Residue swaps in a nanobody interface on a Streptomyces maltosyltransferase domain

An arginine flanked by a glycine and a second arginine, in a proline-rich loop, gives this target site its most distinctive feature: a positive charge at the rim of a largely greasy surface. The target is the C-terminal domain of alpha-1,4-glucan:maltose-1-phosphate maltosyltransferase from Streptomyces, an enzyme that builds alpha-glucan chains from maltose-1-phosphate. The binder is a nanobody, a single antibody domain whose three CDR loops do most of the contacting. All structures here are models, and whether a swap strengthens, weakens or leaves binding unchanged is computed, not measured.

Target domain: MRDLHFHHADKDEVIVYSKRSGSNTVLVVANLDPHHTQEATVSLDMPQLGLDWHESVPVCDLLTGETYHWGRANYVRLEPGRRPAHVFSVLRPSTPQIGGSPTT

Starting nanobody: QVQLVESGGGLVQPGGSLRLSCAASRSISNFLLVGWYRQAPGKERESVASHILLIFTYYADSVKGRFTISRDNAKNTVYLQMNSLKPEDTAVYYCTTLDFDTLELSWGQGTQVTVSS

Modelled complex:
Amino acid sequence: MRDLHFHHADKDEVIVYSKRSGSNTVLVVANLDPHHTQEATVSLDMPQLGLDWHESVPVCDLLTGETYHWGRANYVRLEPGRRPAHVFSVLRPSTPQIGGSPTT
Amino acid sequence: QVQLVESGGGLVQPGGSLRLSCAASRSISNFLLVGWYRQAPGKERESVASHILLIFTYYADSVKGRFTISRDNAKNTVYLQMNSLKPEDTAVYYCTTLDFDTLELSWGQGTQVTVSS
Repeated sequence: MRDLHFHHADKDEVIVYSKRSGSNTVLVVANLDPHHTQEATVSLDMPQLGLDWHESVPVCDLLTGETYHWGRANYVRLEPGRRPAHVFSVLRPSTPQIGGSPTT
Repeated sequence: QVQLVESGGGLVQPGGSLRLSCAASRSISNFLLVGWYRQAPGKERESVASHILLIFTYYADSVKGRFTISRDNAKNTVYLQMNSLKPEDTAVYYCTTLDFDTLELSWGQGTQVTVSS
């Protein structure tokens, strides 16, 4: 199953899902409210990401190139008109970063 | 696998405008992310403007208010209108897609934009 899985956020207007295909994993966090900033705790279903509940994993924001360490519970702030969503590549051991970059 | 061909780059003076185009070999309405990245000499590649999940638009803070991303789904083409160009906008601009199903990240060969007097 090429899994799309929804995770929990403590705000109704914030959706969180992950998609896995082969060795690639992408995590999307999006604010569906076009008018209000949402701050939320994202609670990941870690086994659906191939991780143990106590692990943390580097995630790379494909929009900014910034890397964060995400575990079971994570803070986000999603401001409409500036950053309504994150698209993270999940970086796992021995897994190449999603997509080749022209840079090394 | 998608083929991406950028065009519209060139040399322009500060304050000028350019419009970049990216023709995709298949439908762009099925991408999780479609947009523009740029890389200046000696710098890491950065996202400039992207459409995400068809309904979200992202702009880097450095270009917001000056650049506009748009698309024509019927022509499988993505555009970047660049106004009020500055020397720091000088870079190779790449069209980029992230396939929703395969999660394949694809890049064009790039088009050079040079902003100088």

Numbering runs sequentially along each chain as shown, not by an antibody scheme. The arginine is the target's Arg82, and the binder's Asp61 forms a salt bridge with it. Nearby, the target offers Leu62, Leu63, Val87, Ala30 and Pro84 to the binder's CDR1 and CDR2. Farther along, the target's Lys19, Arg20, Ser21, Asn24, Thr25 and Val26 surround Leu103 of CDR3. Each step below is compared with the parent, meaning the best design so far; the starting nanobody is the first parent.

The first step pairs two swaps, Ser50 to Tyr in CDR2 and Leu103 to Val in CDR3. In the parent, Ser50 makes only slight contact with the target's Leu63, while Leu103 touches all six residues around it and its backbone hydrogen-bonds to Asn24. The double variant is a poorer predicted binder, and the parent stays. Tyr50 now rests against Leu63, but Val103 keeps only Lys19, Asn24 and Val26. The smaller side chain probably fills its surroundings less well, though the two swaps cannot be separated here.

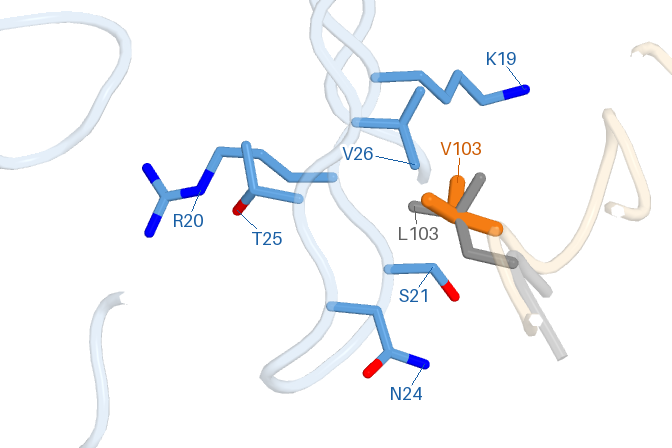
Close-up of Leu103 to Val near target residues Lys19, Arg20, Ser21, Asn24, Thr25 and Val26, with the old side chain gray, the new one orange and the target's residues blue. The close-ups each come from a single predicted structure, whose polar contacts are dashed; the discussion ignores those that don't recur across predictions.

The next step combines Leu32 to Ile in CDR1 with Leu105 to Arg in CDR3. Leu32 lies against the target's Val28 and Val87, and Leu105 against its Ile98. This pair is predicted to bind more tightly, and it becomes the parent. Ile32 keeps Val87 but loses Val28, and Arg105 makes only marginal contact with Leu62. Elsewhere, the Ser47 side chain gains a hydrogen bond to the backbone of Leu63, and the Phe100 backbone gains one to Lys19. Those polar contacts may help, but nothing here shows which swap matters.

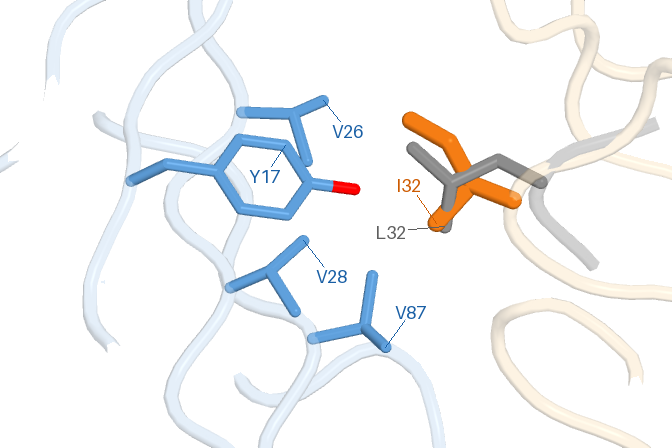
Close-up of Leu32 to Ile near target residues Tyr17, Val26, Val28 and Val87.

Thr57 to Trp, in CDR2, is a single swap at a position that only grazes the target's Pro84. The predicted effect is negative, so the parent is kept. Trp57 touches Pro84 no more than Thr57 did. Meanwhile Ser47 loses Leu63, Ile52 loses Val87 and Leu53 loses Tyr17, against a few new contacts from CDR3. The bulky ring possibly disturbs its neighbors without earning a contact of its own.

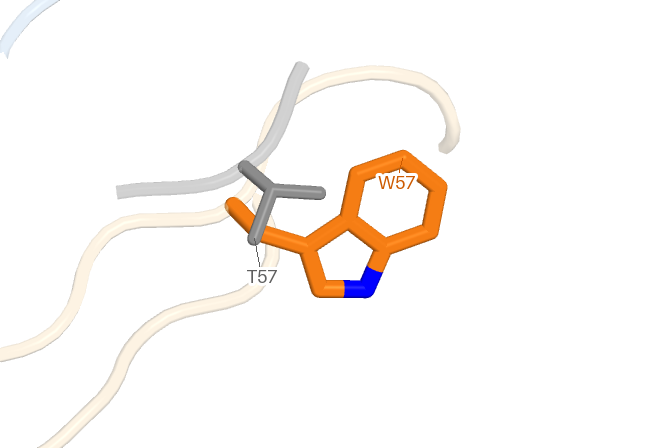
Close-up of Thr57 to Trp, with no target residue close enough to be drawn.

Two CDR3 swaps come together next: Phe100 to Asn and Leu103 to Arg. Phe100 lies on the target's Tyr17, with a backbone hydrogen bond to Lys19, and Leu103 has its full set of six neighbors. The modelled interaction gets much weaker, and the parent is unchanged. The model no longer places the binder reliably, so its new contacts cannot be read. A likely reason is that two greasy side chains give way to polar ones, one of them positively charged near Lys19 and Arg20.

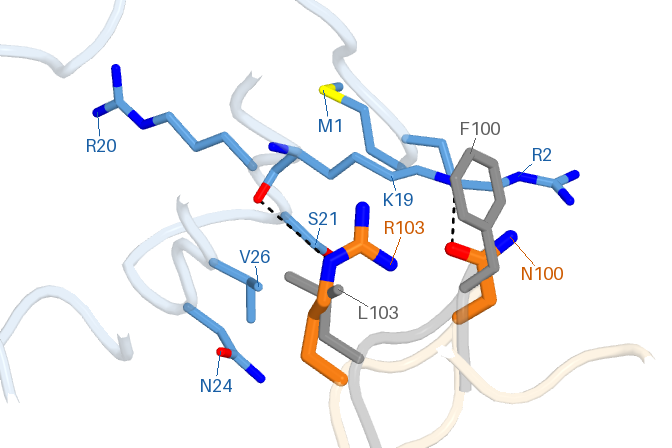
Close-up of Leu103 to Arg and Phe100 to Asn near target residues Met1, Arg2, Lys19, Arg20, Ser21, Asn24 and Val26.

Phe56 to Leu changes the CDR2 residue that sits among the target's Ala30, Asn31, Leu32 and Pro84. It is predicted to be beneficial, and Leu56 joins the parent. The new side chain keeps Ala30 and Pro84 but gives up Asn31 and Leu32, while Tyr58 gains contact with Thr64. A smaller greasy group may simply suit this spot better than a large ring.

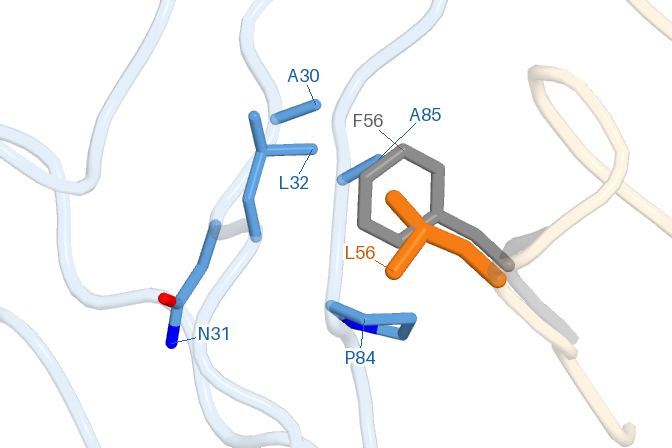
Close-up of Phe56 to Leu near target residues Ala30, Asn31, Leu32, Pro84 and Ala85.

Ile52 to Val trims another CDR2 side chain, one that rests on the target's Leu63 and Val87. The swap is predicted to be neutral, and the parent carries on with Ile52. Val52 holds both contacts, which fits the close similarity of the two side chains.

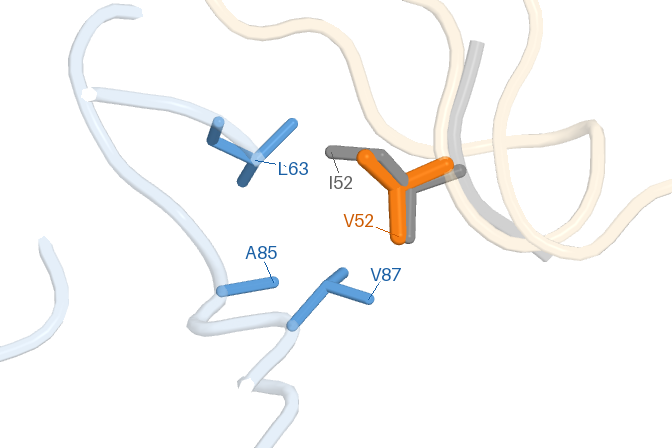
Close-up of Ile52 to Val near target residues Leu63, Ala85 and Val87.

Leu56 to Trp returns to the CDR2 position that now touches Ala30 and Pro84 on the target. This variant is predicted to bind more weakly, leaving the parent as it was. Trp56 actually gains contacts: it reaches Leu32 as well, and its side chain hydrogen-bonds to the backbone of Asn31. More contact does not bring a better prediction here, perhaps because the side chain is too large for the spot.

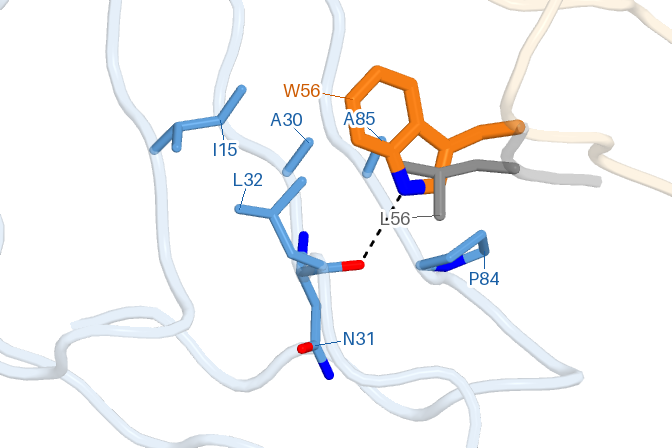
Close-up of Leu56 to Trp near target residues Ile15, Ala30, Asn31, Leu32, Pro84 and Ala85.

Leu103 to Thr tests the center of CDR3 on its own, where Leu103 touches Lys19, Arg20, Ser21, Asn24, Thr25 and Val26. The result is a poorer predicted binder, and Leu103 remains in the parent. Thr103 touches only Lys19 and Val26 and forms a hydrogen bond to Asn24. That polar contact does not appear to make up for the lost greasy surface.

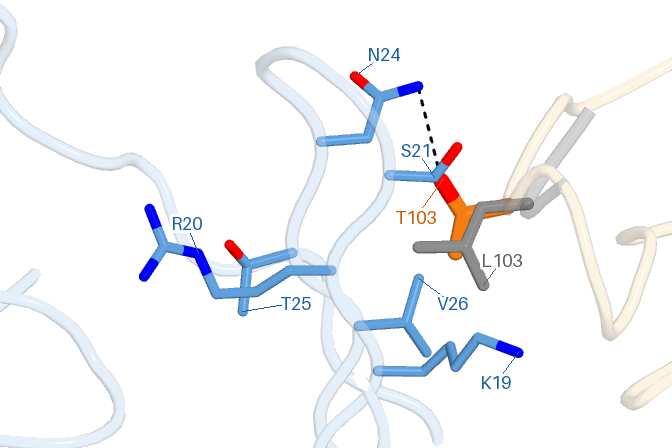
Close-up of Leu103 to Thr near target residues Lys19, Arg20, Ser21, Asn24, Thr25 and Val26.

In the following step Leu56 goes to Phe, restoring the starting residue, and Arg105 goes to Gln. Leu56 touches Ala30 and Pro84; Arg105 has only marginal contact with Leu62. Together the swaps are predicted to be deleterious, and neither is kept. Phe56 again reaches Ala30, Asn31, Leu32 and Pro84, Gln105 has no stable partner, and Tyr58 loses Thr64. The size of Phe56 may again be a burden, but a share of the loss could come from Gln105.

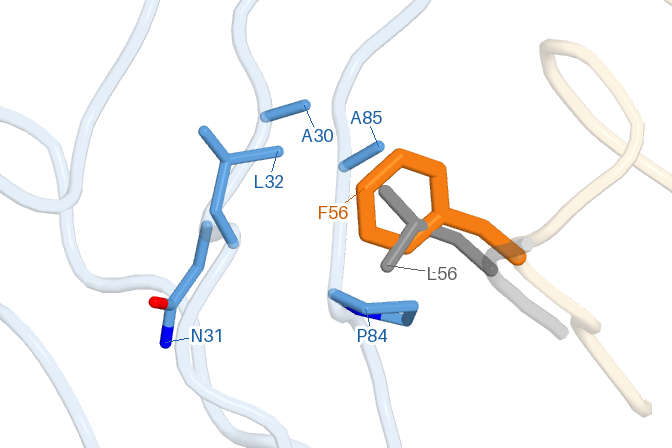
Close-up of Leu56 to Phe near target residues Ala30, Asn31, Leu32, Pro84 and Ala85.

Phe100 to Val and Leu103 to Asp are made together in CDR3. Phe100 lies on the target's Leu4 and Tyr17 and its backbone hydrogen-bonds to Lys19, while Leu103 keeps its six neighbors. The predicted effect is strongly negative, so the parent stands. Val100 retains only the backbone bond, and Asp103 touches only Val26. Although Lys19 and Arg20 are positively charged, Asp103 forms no salt bridge with either, and the loss of greasy contact probably dominates.

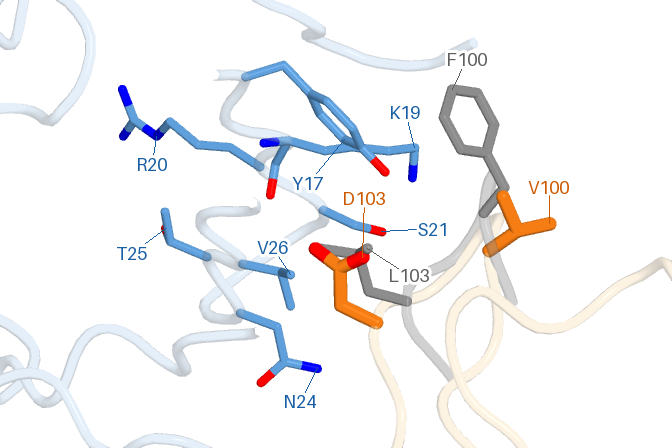
Close-up of Leu103 to Asp and Phe100 to Val near target residues Tyr17, Lys19, Arg20, Ser21, Asn24, Thr25 and Val26.

Leu98 to Val and Arg105 to Trp form another CDR3 pair. Leu98 lies on the target's Val26, and Arg105 only skims Leu62. The modelled interaction gets weaker, and both old residues remain in the parent. Trp105 now rests on Leu62, but Val98 leaves Val26 for a faint touch on Leu62, and the Phe100 backbone loses its bond to Lys19. The shorter Val98 may cost contact, though the pair hides each swap's share.

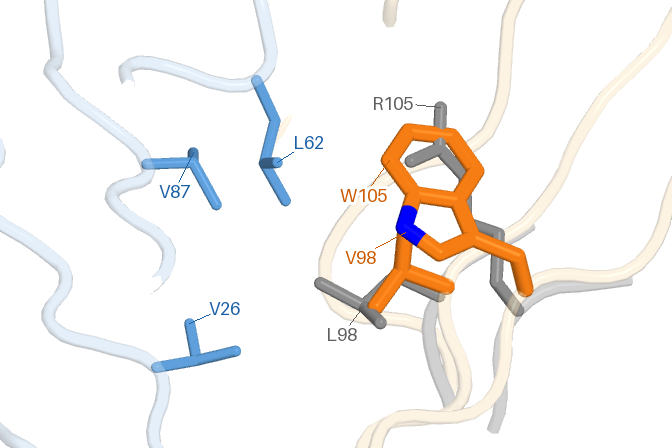
Close-up of Leu98 to Val and Arg105 to Trp near target residues Val26, Leu62 and Val87.

Leu103 to Phe is paired with Arg105 to Lys. The old residues are the well-surrounded Leu103 and the loosely placed Arg105. This is a far poorer predicted binder, and the parent does not change. Phe103 still touches all six residues, and the Lys105 side chain hydrogen-bonds to the backbone of Leu62, so the direct contacts do not explain the drop. Around them, Leu98 loses Val26 and Phe100 loses Tyr17, which may mean that the larger ring unsettles the loop.

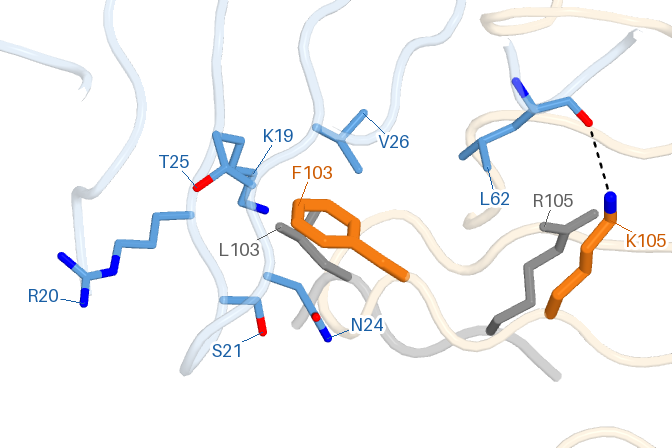
Close-up of Leu103 to Phe and Arg105 to Lys near target residues Lys19, Arg20, Ser21, Asn24, Thr25, Val26 and Leu62.

Thr102 to Tyr alters a CDR3 residue whose backbone, not its side chain, hydrogen-bonds to the target's Ser21. Predicted binding holds level, and the parent keeps Thr102. Tyr102 makes the same backbone bond, which would explain why a much larger side chain changes so little.

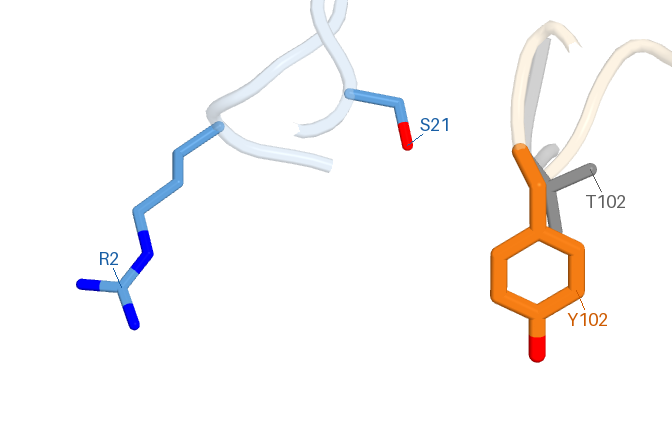
Close-up of Thr102 to Tyr near target residues Arg2 and Ser21.

Leu56 to His puts a polar ring at the CDR2 position that touches Ala30 and Pro84. It is predicted to bind much more weakly, and Leu56 stays in the parent. His56 keeps Pro84 and its side chain hydrogen-bonds to the backbone of Asn31, but contact with Ala30 is gone. A polar side chain is probably a poor match for this mostly greasy spot.

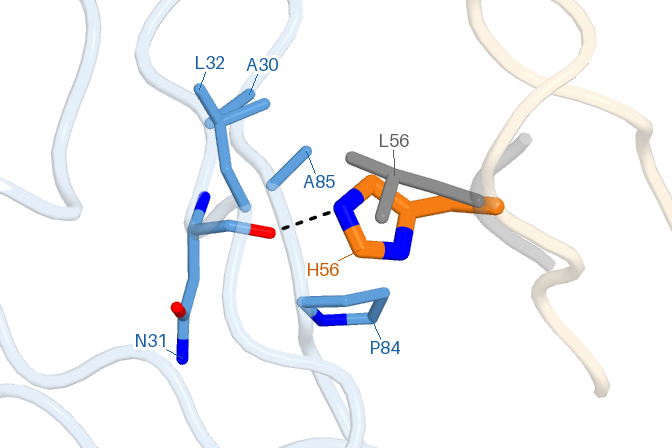
Close-up of Leu56 to His near target residues Ala30, Asn31, Leu32, Pro84 and Ala85.

Thr102 to Ala and Arg105 to Leu are tried as a pair in CDR3. Thr102 offers its backbone bond to Ser21, and Arg105 has its slight contact with Leu62. The predicted effect is close to nil, and the parent is retained. Ala102 loses the bond and only brushes Ser21 and Asn24, whereas Leu105 lies on the target's Ile98 and makes a backbone-to-backbone hydrogen bond with Gly99. These changes may offset one another.

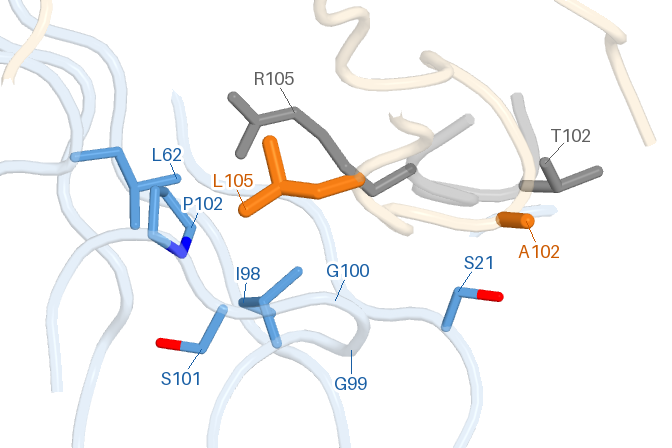
Close-up of Arg105 to Leu and Thr102 to Ala near target residues Ser21, Leu62, Ile98, Gly99, Gly100, Ser101 and Pro102.

Asn30 to Asp and Leu33 to Phe bring two swaps to CDR1. Asn30 has no lasting contact with the target, and Leu33 just reaches Leu63. The pair is a better predicted binder, and both residues enter the parent. Phe33 now covers Leu62, Leu63 and Val87, while Asp30 still touches nothing. Leu53 loses Tyr17 and Leu56 loses Ala30, so the gain has a cost. The larger aromatic side chain is the likelier source of improvement, but Asp30 is not ruled out.

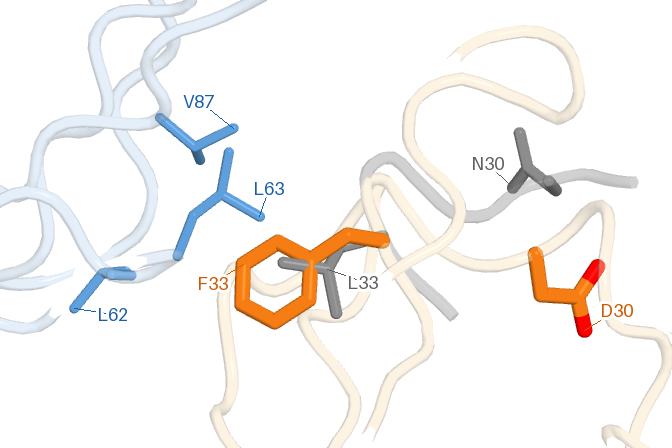
Close-up of Leu33 to Phe and Asn30 to Asp near target residues Leu62, Leu63 and Val87.

Tyr59 to Thr in CDR2 is joined by Phe100 to Trp in CDR3. Tyr59 makes a backbone-to-backbone hydrogen bond with the target's Arg82; Phe100 lies on Tyr17 and bonds through its backbone to Lys19. The double variant is predicted to be neutral, and the parent is left alone. Both residues keep these contacts. Asp101 gains a salt bridge with the target's Arg2, while Ile32 loses Val28 and Lys64 loses its hydrogen bond to the backbone of Gly81, so gains and losses may balance.

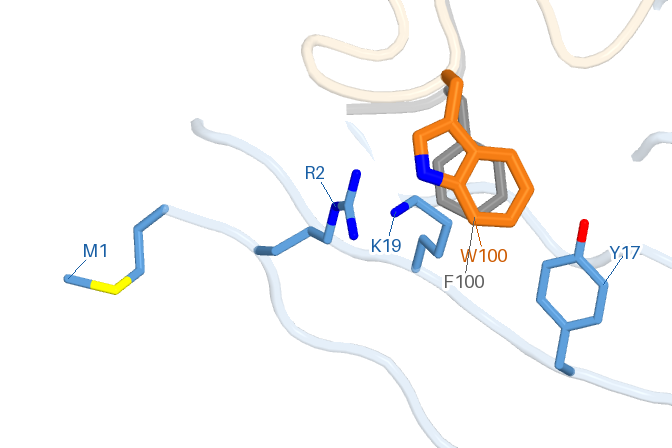
Close-up of Phe100 to Trp near target residues Met1, Arg2, Tyr17 and Lys19.

Tyr59 to Phe isolates the CDR2 position that bonds to Arg82 through its backbone. Predicted binding is again about the same, and Tyr59 remains. Phe59 keeps the backbone bond, so the hydroxyl group that distinguishes Tyr from Phe seems to matter little.

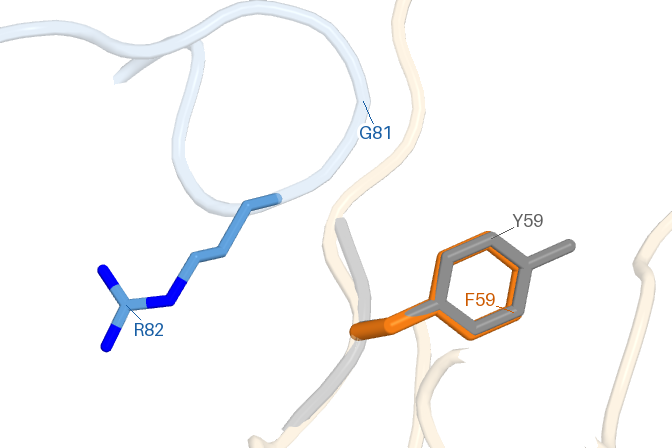
Close-up of Tyr59 to Phe near target residues Gly81 and Arg82.

The best design overall is therefore the parent formed by Asn30 to Asp and Leu33 to Phe, which also carries Leu32 to Ile, Phe56 to Leu and Leu105 to Arg. It is predicted to bind far more tightly than the starting nanobody, and its modelled interface is confident.

Final nanobody: QVQLVESGGGLVQPGGSLRLSCAASRSISDFIFVGWYRQAPGKERESVASHILLILTYYADSVKGRFTISRDNAKNTVYLQMNSLKPEDTAVYYCTTLDFDTLERSWGQGTQVTVSS

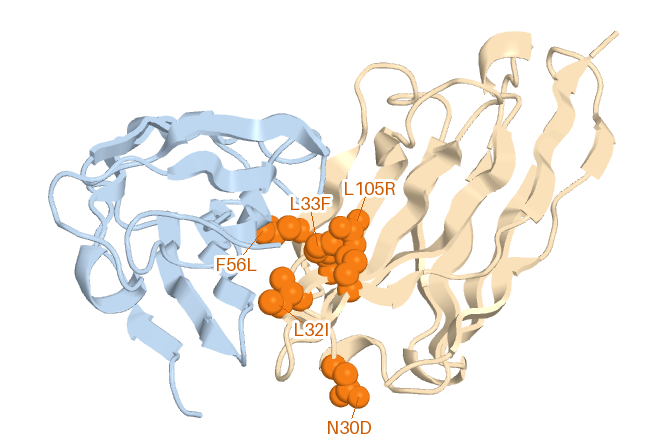
The whole final complex, with the target pale blue, the binder pale orange and the side chains that differ from the start shown as orange spheres.

The predictions favor a binder that covers this target's greasy surface with side chains of the right size and meets its polar rim at the edges. Position 103 is the most demanding: Leu is favored among Lys19, Arg20, Ser21, Asn24 and Val26. Thr alone does worse, and Val, Phe, Arg and Asp all appear in pairs that lose, so those four carry some doubt. Position 56, beside Pro84, favors Leu; Trp and especially His are predicted to do worse, and Phe does worse both as the starting residue and when restored beside Gln105. Position 33 appears to want a large aromatic such as Phe against Leu62, Leu63 and Val87, although it was tested only with Asp30. Position 52 needs a modest greasy side chain, and Ile and Val serve equally.

At position 100, an aromatic ring on Tyr17 looks sensible: Trp is tolerated in a neutral pair, while Asn and Val occur only in strongly losing pairs that also change Leu103. Leu98 also seems worth keeping, with the same caution about paired swaps. Positions 59 and 102 tolerate varied side chains, as their main contacts come from the backbone. Position 105 is unsettled, because Arg arrived with Ile32 and every later change there was paired. Asp61 facing Arg82, and the side-chain hydrogen bonds of Tyr37, Ser47 and Lys64 to target backbone, are reasonable to preserve, but no step tests them directly. What to avoid is bulk at position 57, polar groups at position 56, and the assumption that more contacts mean tighter predicted binding.